Designing a nanobody against 7,8-dihydroneopterin aldolase

The target is 7,8-dihydroneopterin aldolase from the PVC group of bacteria.

Target sequence: MESKMDRIFIVDLKVMSLIGVYPEERESPQPLLINVALSCDLHAAGQSDVLEDTIDYHQLERSIVALVEESQVELLEVLAEQIAVLGLADMRVKEVVVRIEKTGALDASRAAAVEVIREQR

Starting nanobody sequence: QVQLVESGGGLVQPRGSLRLSCAASGFKSRIIVVSWYRQAPGKEREMVSTIFLIDGSTNYSDSVKGRFTISRDNAKNTVYLHMNSLKPEDTAVYYCNALDSGGLPWGQGTQVTVSS

Predicted complex (target, then binder):
Amino acid sequence: MESKMDRIFIVDLKVMSLIGVYPEERESPQPLLINVALSCDLHAAGQSDVLEDTIDYHQLERSIVALVEESQVELLEVLAEQIAVLGLADMRVKEVVVRIEKTGALDASRAAAVEVIREQR
Amino acid sequence: QVQLVESGGGLVQPRGSLRLSCAASGFKSRIIVVSWYRQAPGKEREMVSTIFLIDGSTNYSDSVKGRFTISRDNAKNTVYLHMNSLKPEDTAVYYCNALDSGGLPWGQGTQVTVSS
């Protein structure tokens, strides 16, 4: 289904995080693969060519990396909520989709993953 | 332990100014984003302003843009909300909060009252 709102993506952000409930997971960081989609109006920036009219996705990426690298939460769901809060911290973002894949988590699958969808209030 | 403490509220006349402080203490890791929120009686808490501490970039709600400025003092580990041209509708309890590992509960806030 075609979206009615423009989006900005952070695609395949790879970062190491302490994540999971098992004792060995609390001792060593694991790779996570993160995808973020931000729904926001890009028309103004497309006309003006001015950074202030769009979302600074480089700043957002840096903020996500800092959050995740220092995280000690156990559940992917908690981390996804926190990343969604970062995406919505710019009030121009109407909706954020955060997908996190834990690529080493399962024996017979490529990854375990969560995806959260949150709207601006 | 880990906390963010709001201060600087008070009673002020319309078109007056006030500076709120959000002091952080006890944090083991850096704070990534600090937001100011406000809640007027009978209304939902709403975000007012945000500062991203990675690069100092900011944003504001339409209701305060041009009148409020969020800033930081890294040496004091404090974020400020400079409020100018205050209006009666700015009357609310103001809260700051930070995204950090583990999440923080809301504090007591600081009351701002703009008299008529």

Every structure here is modeled and every binding effect is a prediction, with nothing measured.

Does L99->D, in the binder's CDR3, improve binding, or is it a liability? It is predicted to be a severe liability. The leucine nestles against target L67, Q82 and L86, whereas the aspartate mutant finds no reliable binding position. A charge is probably costly to bury on this largely oily patch. The starting design remains the incumbent, the best so far.

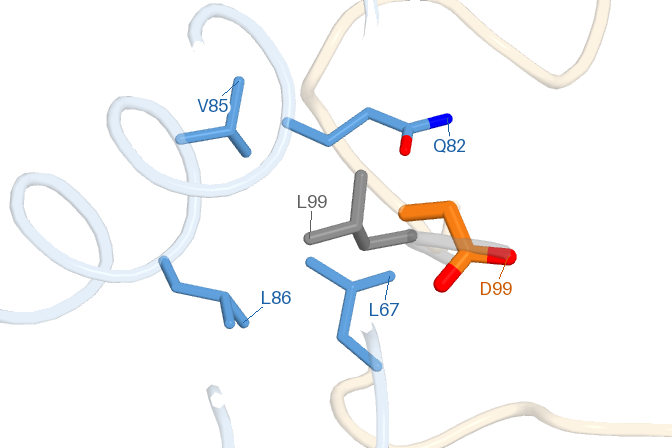
L99->D laid onto the earlier pose, with the old side chain gray, the new one orange, and target L67, Q82, V85 and L86 blue. These views use one predicted model apiece and draw its polar contacts as dashes; only those that persist from model to model count as bonds in the text.

Will F52->Y, in CDR2, let the binder engage the target more strongly? Yes, stronger binding is predicted. Tyrosine keeps the phenylalanine's contacts with target Q59 and A89 and adds hydrogen bonds to the backbone of target L86 and D90. Binder R30 also settles against target E70. The added hydroxyl likely anchors a ring that already fits, and this mutant becomes the incumbent.

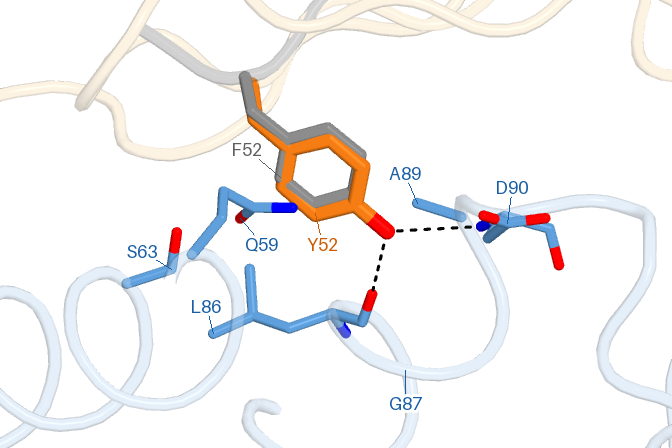
F52->Y beside target Q59, L86, A89 and D90.

Would N59->Y, in CDR2, be a step backward for this binder? Yes, predicted binding worsens sharply. The asparagine touches target D90 and hydrogen-bonds to the backbone of target A89 and M91. Tyrosine keeps the D90 contact and the M91 bond and leans on M91, but gives up the A89 bond. Binder Y52 also loses its hold on target A89 and D90. The bulky ring seems to disturb this network, and a new salt bridge from binder D55 to target R62 does not make up for it.

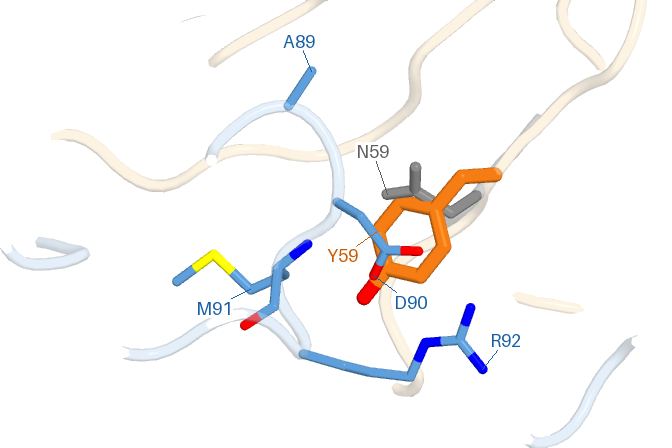
N59->Y beside target A89, D90 and M91.

If L99->D were adopted now that the binder carries Y52, would it be worth keeping? No, predicted binding again declines steeply. In this incumbent the leucine rests on target V85, and with aspartate the binder once more has no dependable placement. The improved CDR2 evidently cannot offset a charge here.

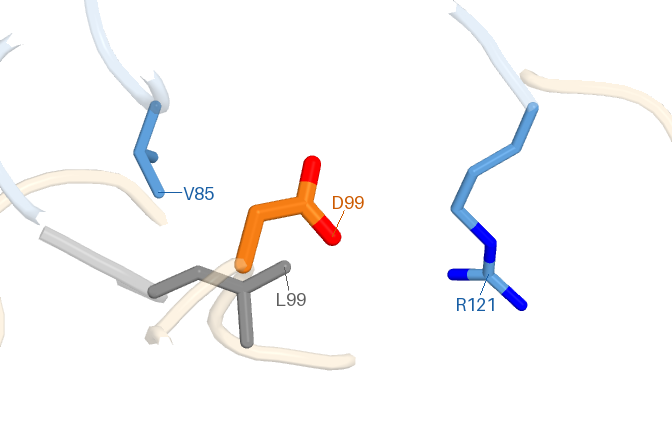
L99->D with target V85 and R121.

Would S101->A, in CDR3, hurt how this binder sticks to the target? No, it is actually expected to help. Serine only grazes target Q82, while alanine sits against target E70 and S71, and binder I54 gains contact with target Q59. A small nonpolar group may fit this spot better than a hydroxyl that has no bonding partner on the target. A101 joins Y52 in the incumbent.

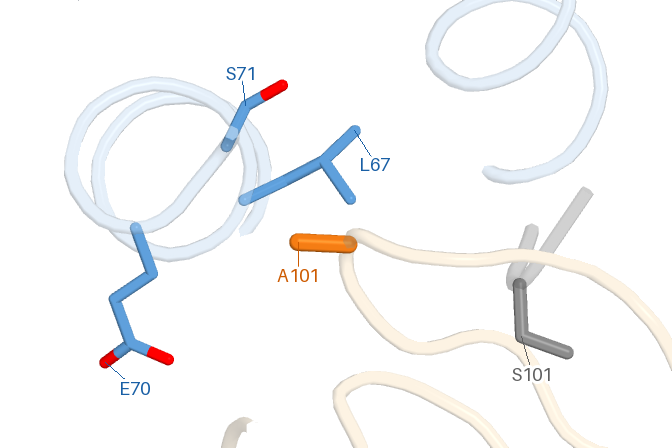
S101->A with target L67, E70 and S71, the old binder laid onto the new pose.

Does N59->W improve binding, or is it a liability? It is a major liability in the prediction. The asparagine's bonds to the backbone of target A89 and M91 give way to a complex with no trustworthy arrangement. Taken with the tyrosine result, this suggests that a large ring cannot stand in for the compact amide.

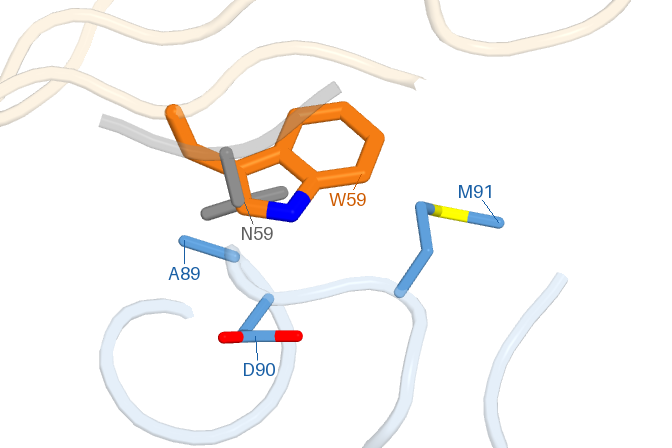
N59->W beside target A89, D90 and M91.

Will L99->P let the binder engage the target more strongly? No, far less strongly, as modeled. Leucine contacts target L67, Q82, V85 and L86, but the mutant docks differently, with proline against target L88 and A89. Proline has less reach and constrains the backbone, so being nonpolar is apparently not enough.

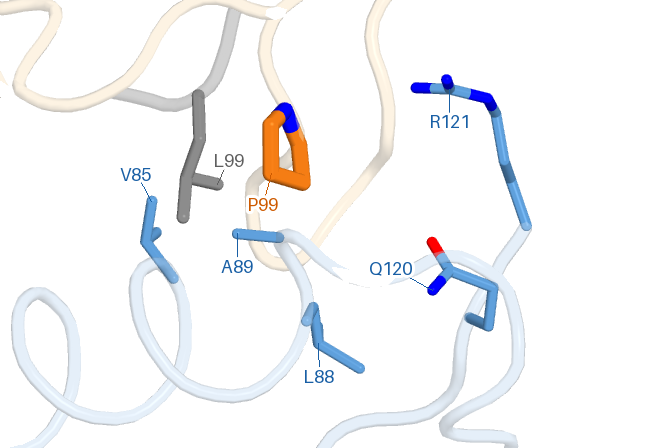
L99->P with target V85, L88 and A89, the old binder laid onto the new pose.

Would D100->S, in CDR3, be a step backward? No, it is a predicted step forward. Both residues only brush target L67 and Q82, so the contacts do not explain the gain. Removing a negative charge from a loop near target E70 might help, but that is conjecture. The incumbent now carries Y52, S100 and A101.

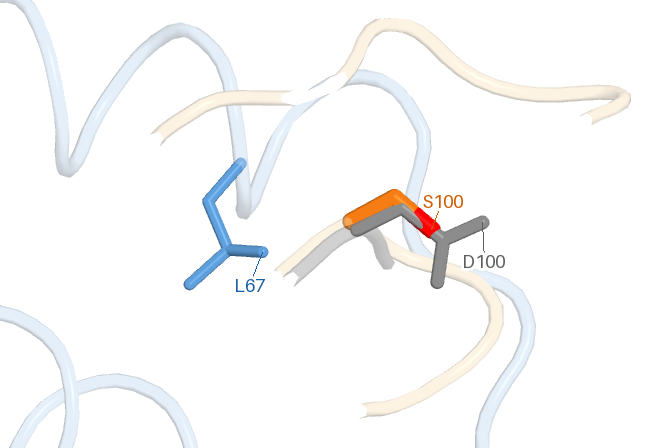
D100->S beside target L67.

If Y52->T were adopted, would it be worth keeping? No, computed binding declines. Tyrosine lies against target Q59, L86 and A89 and bonds to the backbone of target L86 and D90. Threonine retains only the Q59 contact, and binder framework residue M47 parts from target A89. Despite a few new contacts elsewhere, threonine seems too short to replace the ring.

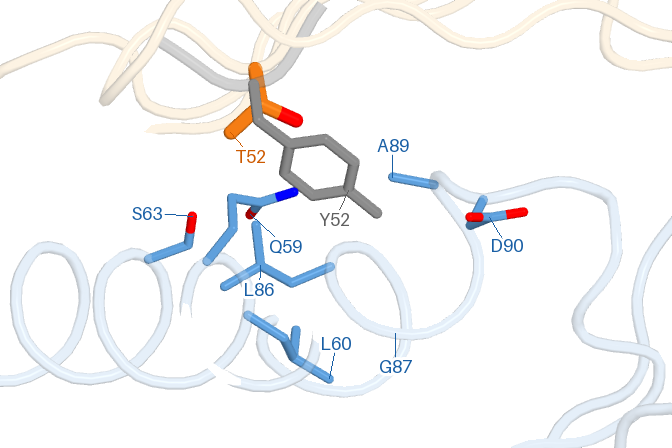
Y52->T among target Q59, L86, A89 and D90.

Would Y52->D hurt how this binder sticks? Yes, it is predicted to hurt badly. Aspartate hydrogen-bonds to target Q59 and S63, but the ring's packing and backbone bonds vanish. Binder S29 and M47 also lose touch with target E70 and A89, respectively. The fall is larger than with threonine, plausibly because a charge now sits in a partly buried site.

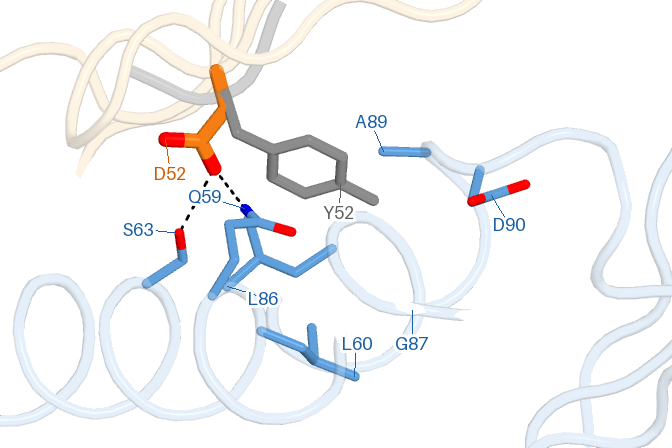
Y52->D among target Q59, S63, L86 and D90.

Does L99->R improve binding, or is it a liability? The prediction marks it as a serious liability. The binder shifts to another pose, where arginine leaves the leucine's patch, touches target A89, and hydrogen-bonds to target Q120 and the backbone of target L88. Neither charge suits position 99, which points to a need for leucine's shape and oily surface.

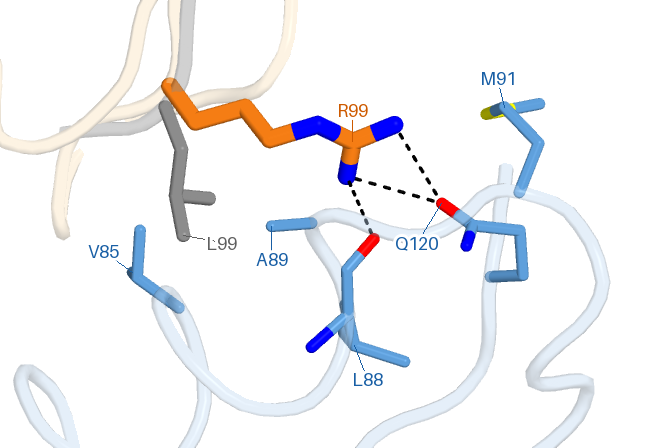
L99->R with target L88, A89 and Q120, the old binder laid onto the new pose.

Will Y52->N let the binder engage the target more strongly? No, weaker binding is expected. Asparagine touches target Q59 and bonds to target S63, but lacks the tyrosine's links to target L86, A89 and D90. Binder I32 loses contact with target L86 too. This neutral residue costs less than the similarly sized aspartate, supporting the idea that negative charge adds its own penalty.

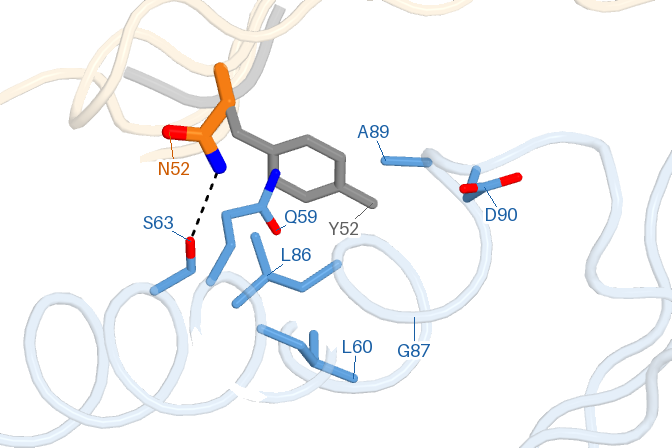
Y52->N among target Q59, S63, L86 and D90.

Would L104->D, in CDR3, be a step backward? Yes, modeled binding becomes much worse. Leucine rests against target V85, while aspartate forms a salt bridge with target R121 instead. Binder Y52 loses its bond to the backbone of target L86, and binder S29 and I32 lose contact with target E70 and L67, respectively. The ion pair appears to be poor payment for these losses.

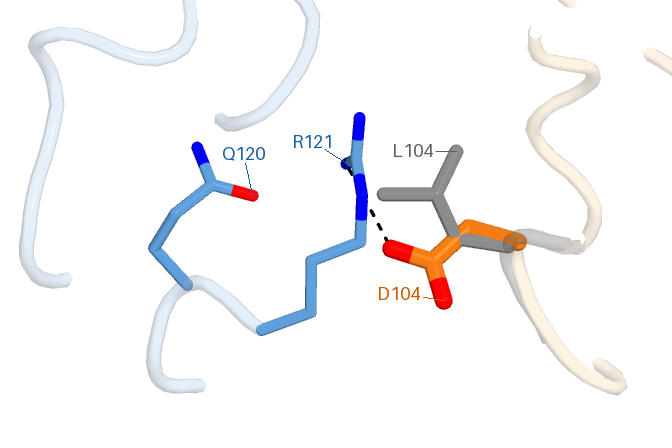
L104->D with target Q120 and R121, the old binder laid onto the new pose.

If S29->A were adopted in CDR1, would it be worth keeping? Not especially, since predicted binding barely changes. Either residue lies against target E70, suggesting that the serine hydroxyl contributes little. The incumbent keeps S29.

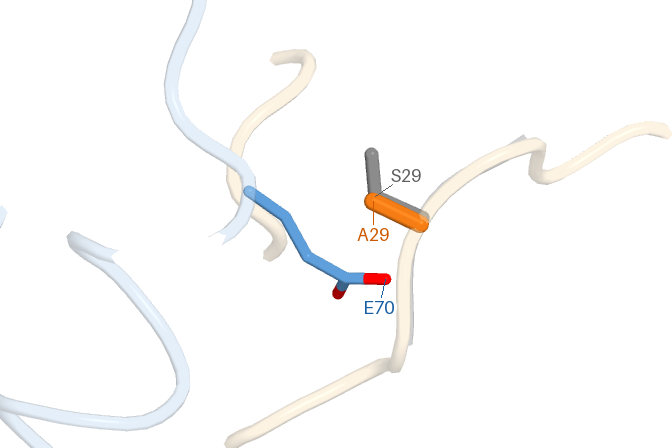
S29->A beside target E70.

Would Y52->R hurt how this binder sticks? Yes, it is expected to hurt. Arginine still reaches the backbone of target L86, but loses the bond to target D90 and the ring's snug fit against target Q59, L86 and A89. Binder D55 and N59 gain hydrogen bonds to target Q59 and D90, respectively, yet reach alone seems unable to replace the tyrosine.

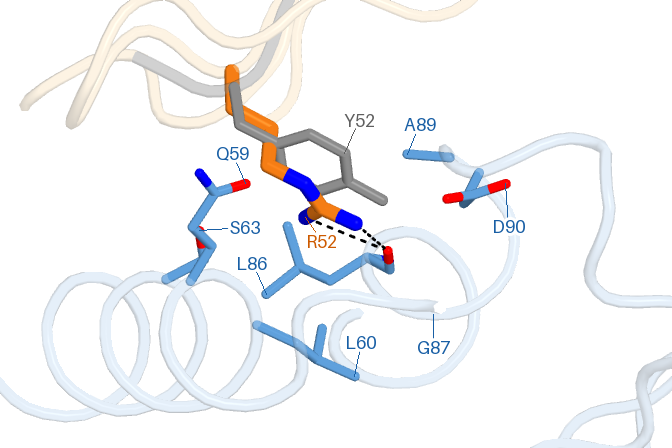
Y52->R among target Q59, L86, A89 and D90.

Does L104->V improve binding, or is it a liability? It is a predicted liability, though milder than aspartate. Leucine reaches target V85, whereas the shorter valine makes no lasting contact with the target. This position probably needs length as well as nonpolar character.

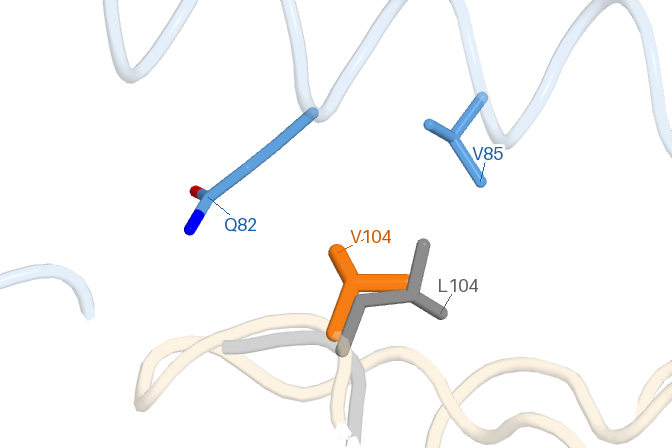
L104->V with target Q82 and V85.

The best design overall carries the substitutions F52->Y + D100->S + S101->A. It is predicted to bind far better than the starting nanobody, and its interface is modeled with confidence.

Final nanobody sequence: QVQLVESGGGLVQPRGSLRLSCAASGFKSRIIVVSWYRQAPGKEREMVSTIYLIDGSTNYSDSVKGRFTISRDNAKNTVYLHMNSLKPEDTAVYYCNALSAGGLPWGQGTQVTVSS

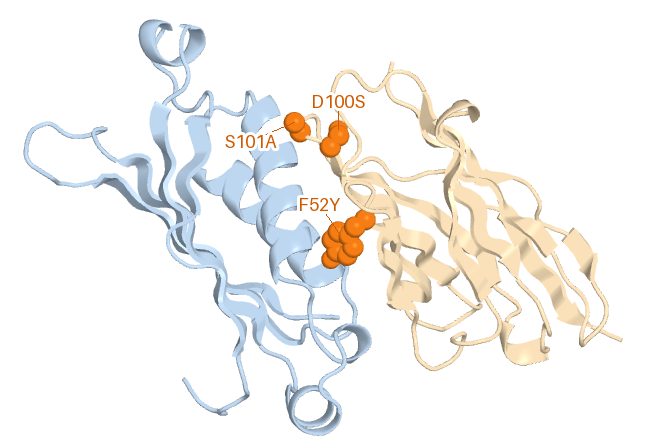
The final complex, with the target pale blue, the binder pale orange, and the side chains from F52->Y + D100->S + S101->A as orange spheres.

Against this target, the predictions favor a binder that covers the helical patch of target L67, V85 and L86 with nonpolar side chains. Leucine outperforms every replacement tried at binder positions 99 and 104. Binder I32 and V33 also touch this patch, though no mutant tests them.

The predictions also favor hydrogen bonds to the target backbone between L86 and M91. Binder position 52 does best with tyrosine, which supplies both a ring and a well-placed hydroxyl, and position 59 with the compact asparagine. In the binder's CDR3, serine is preferred to aspartate at 100 and alanine to serine at 101, while position 29 in CDR1 accepts serine or alanine.

The binder substitutions to avoid are a charge or proline at 99, an acidic or shorter residue at 104, a large ring at 59, and loss of the ring at 52. In these models, new polar contacts do not repay the loss of well-fitted packing and backbone bonds.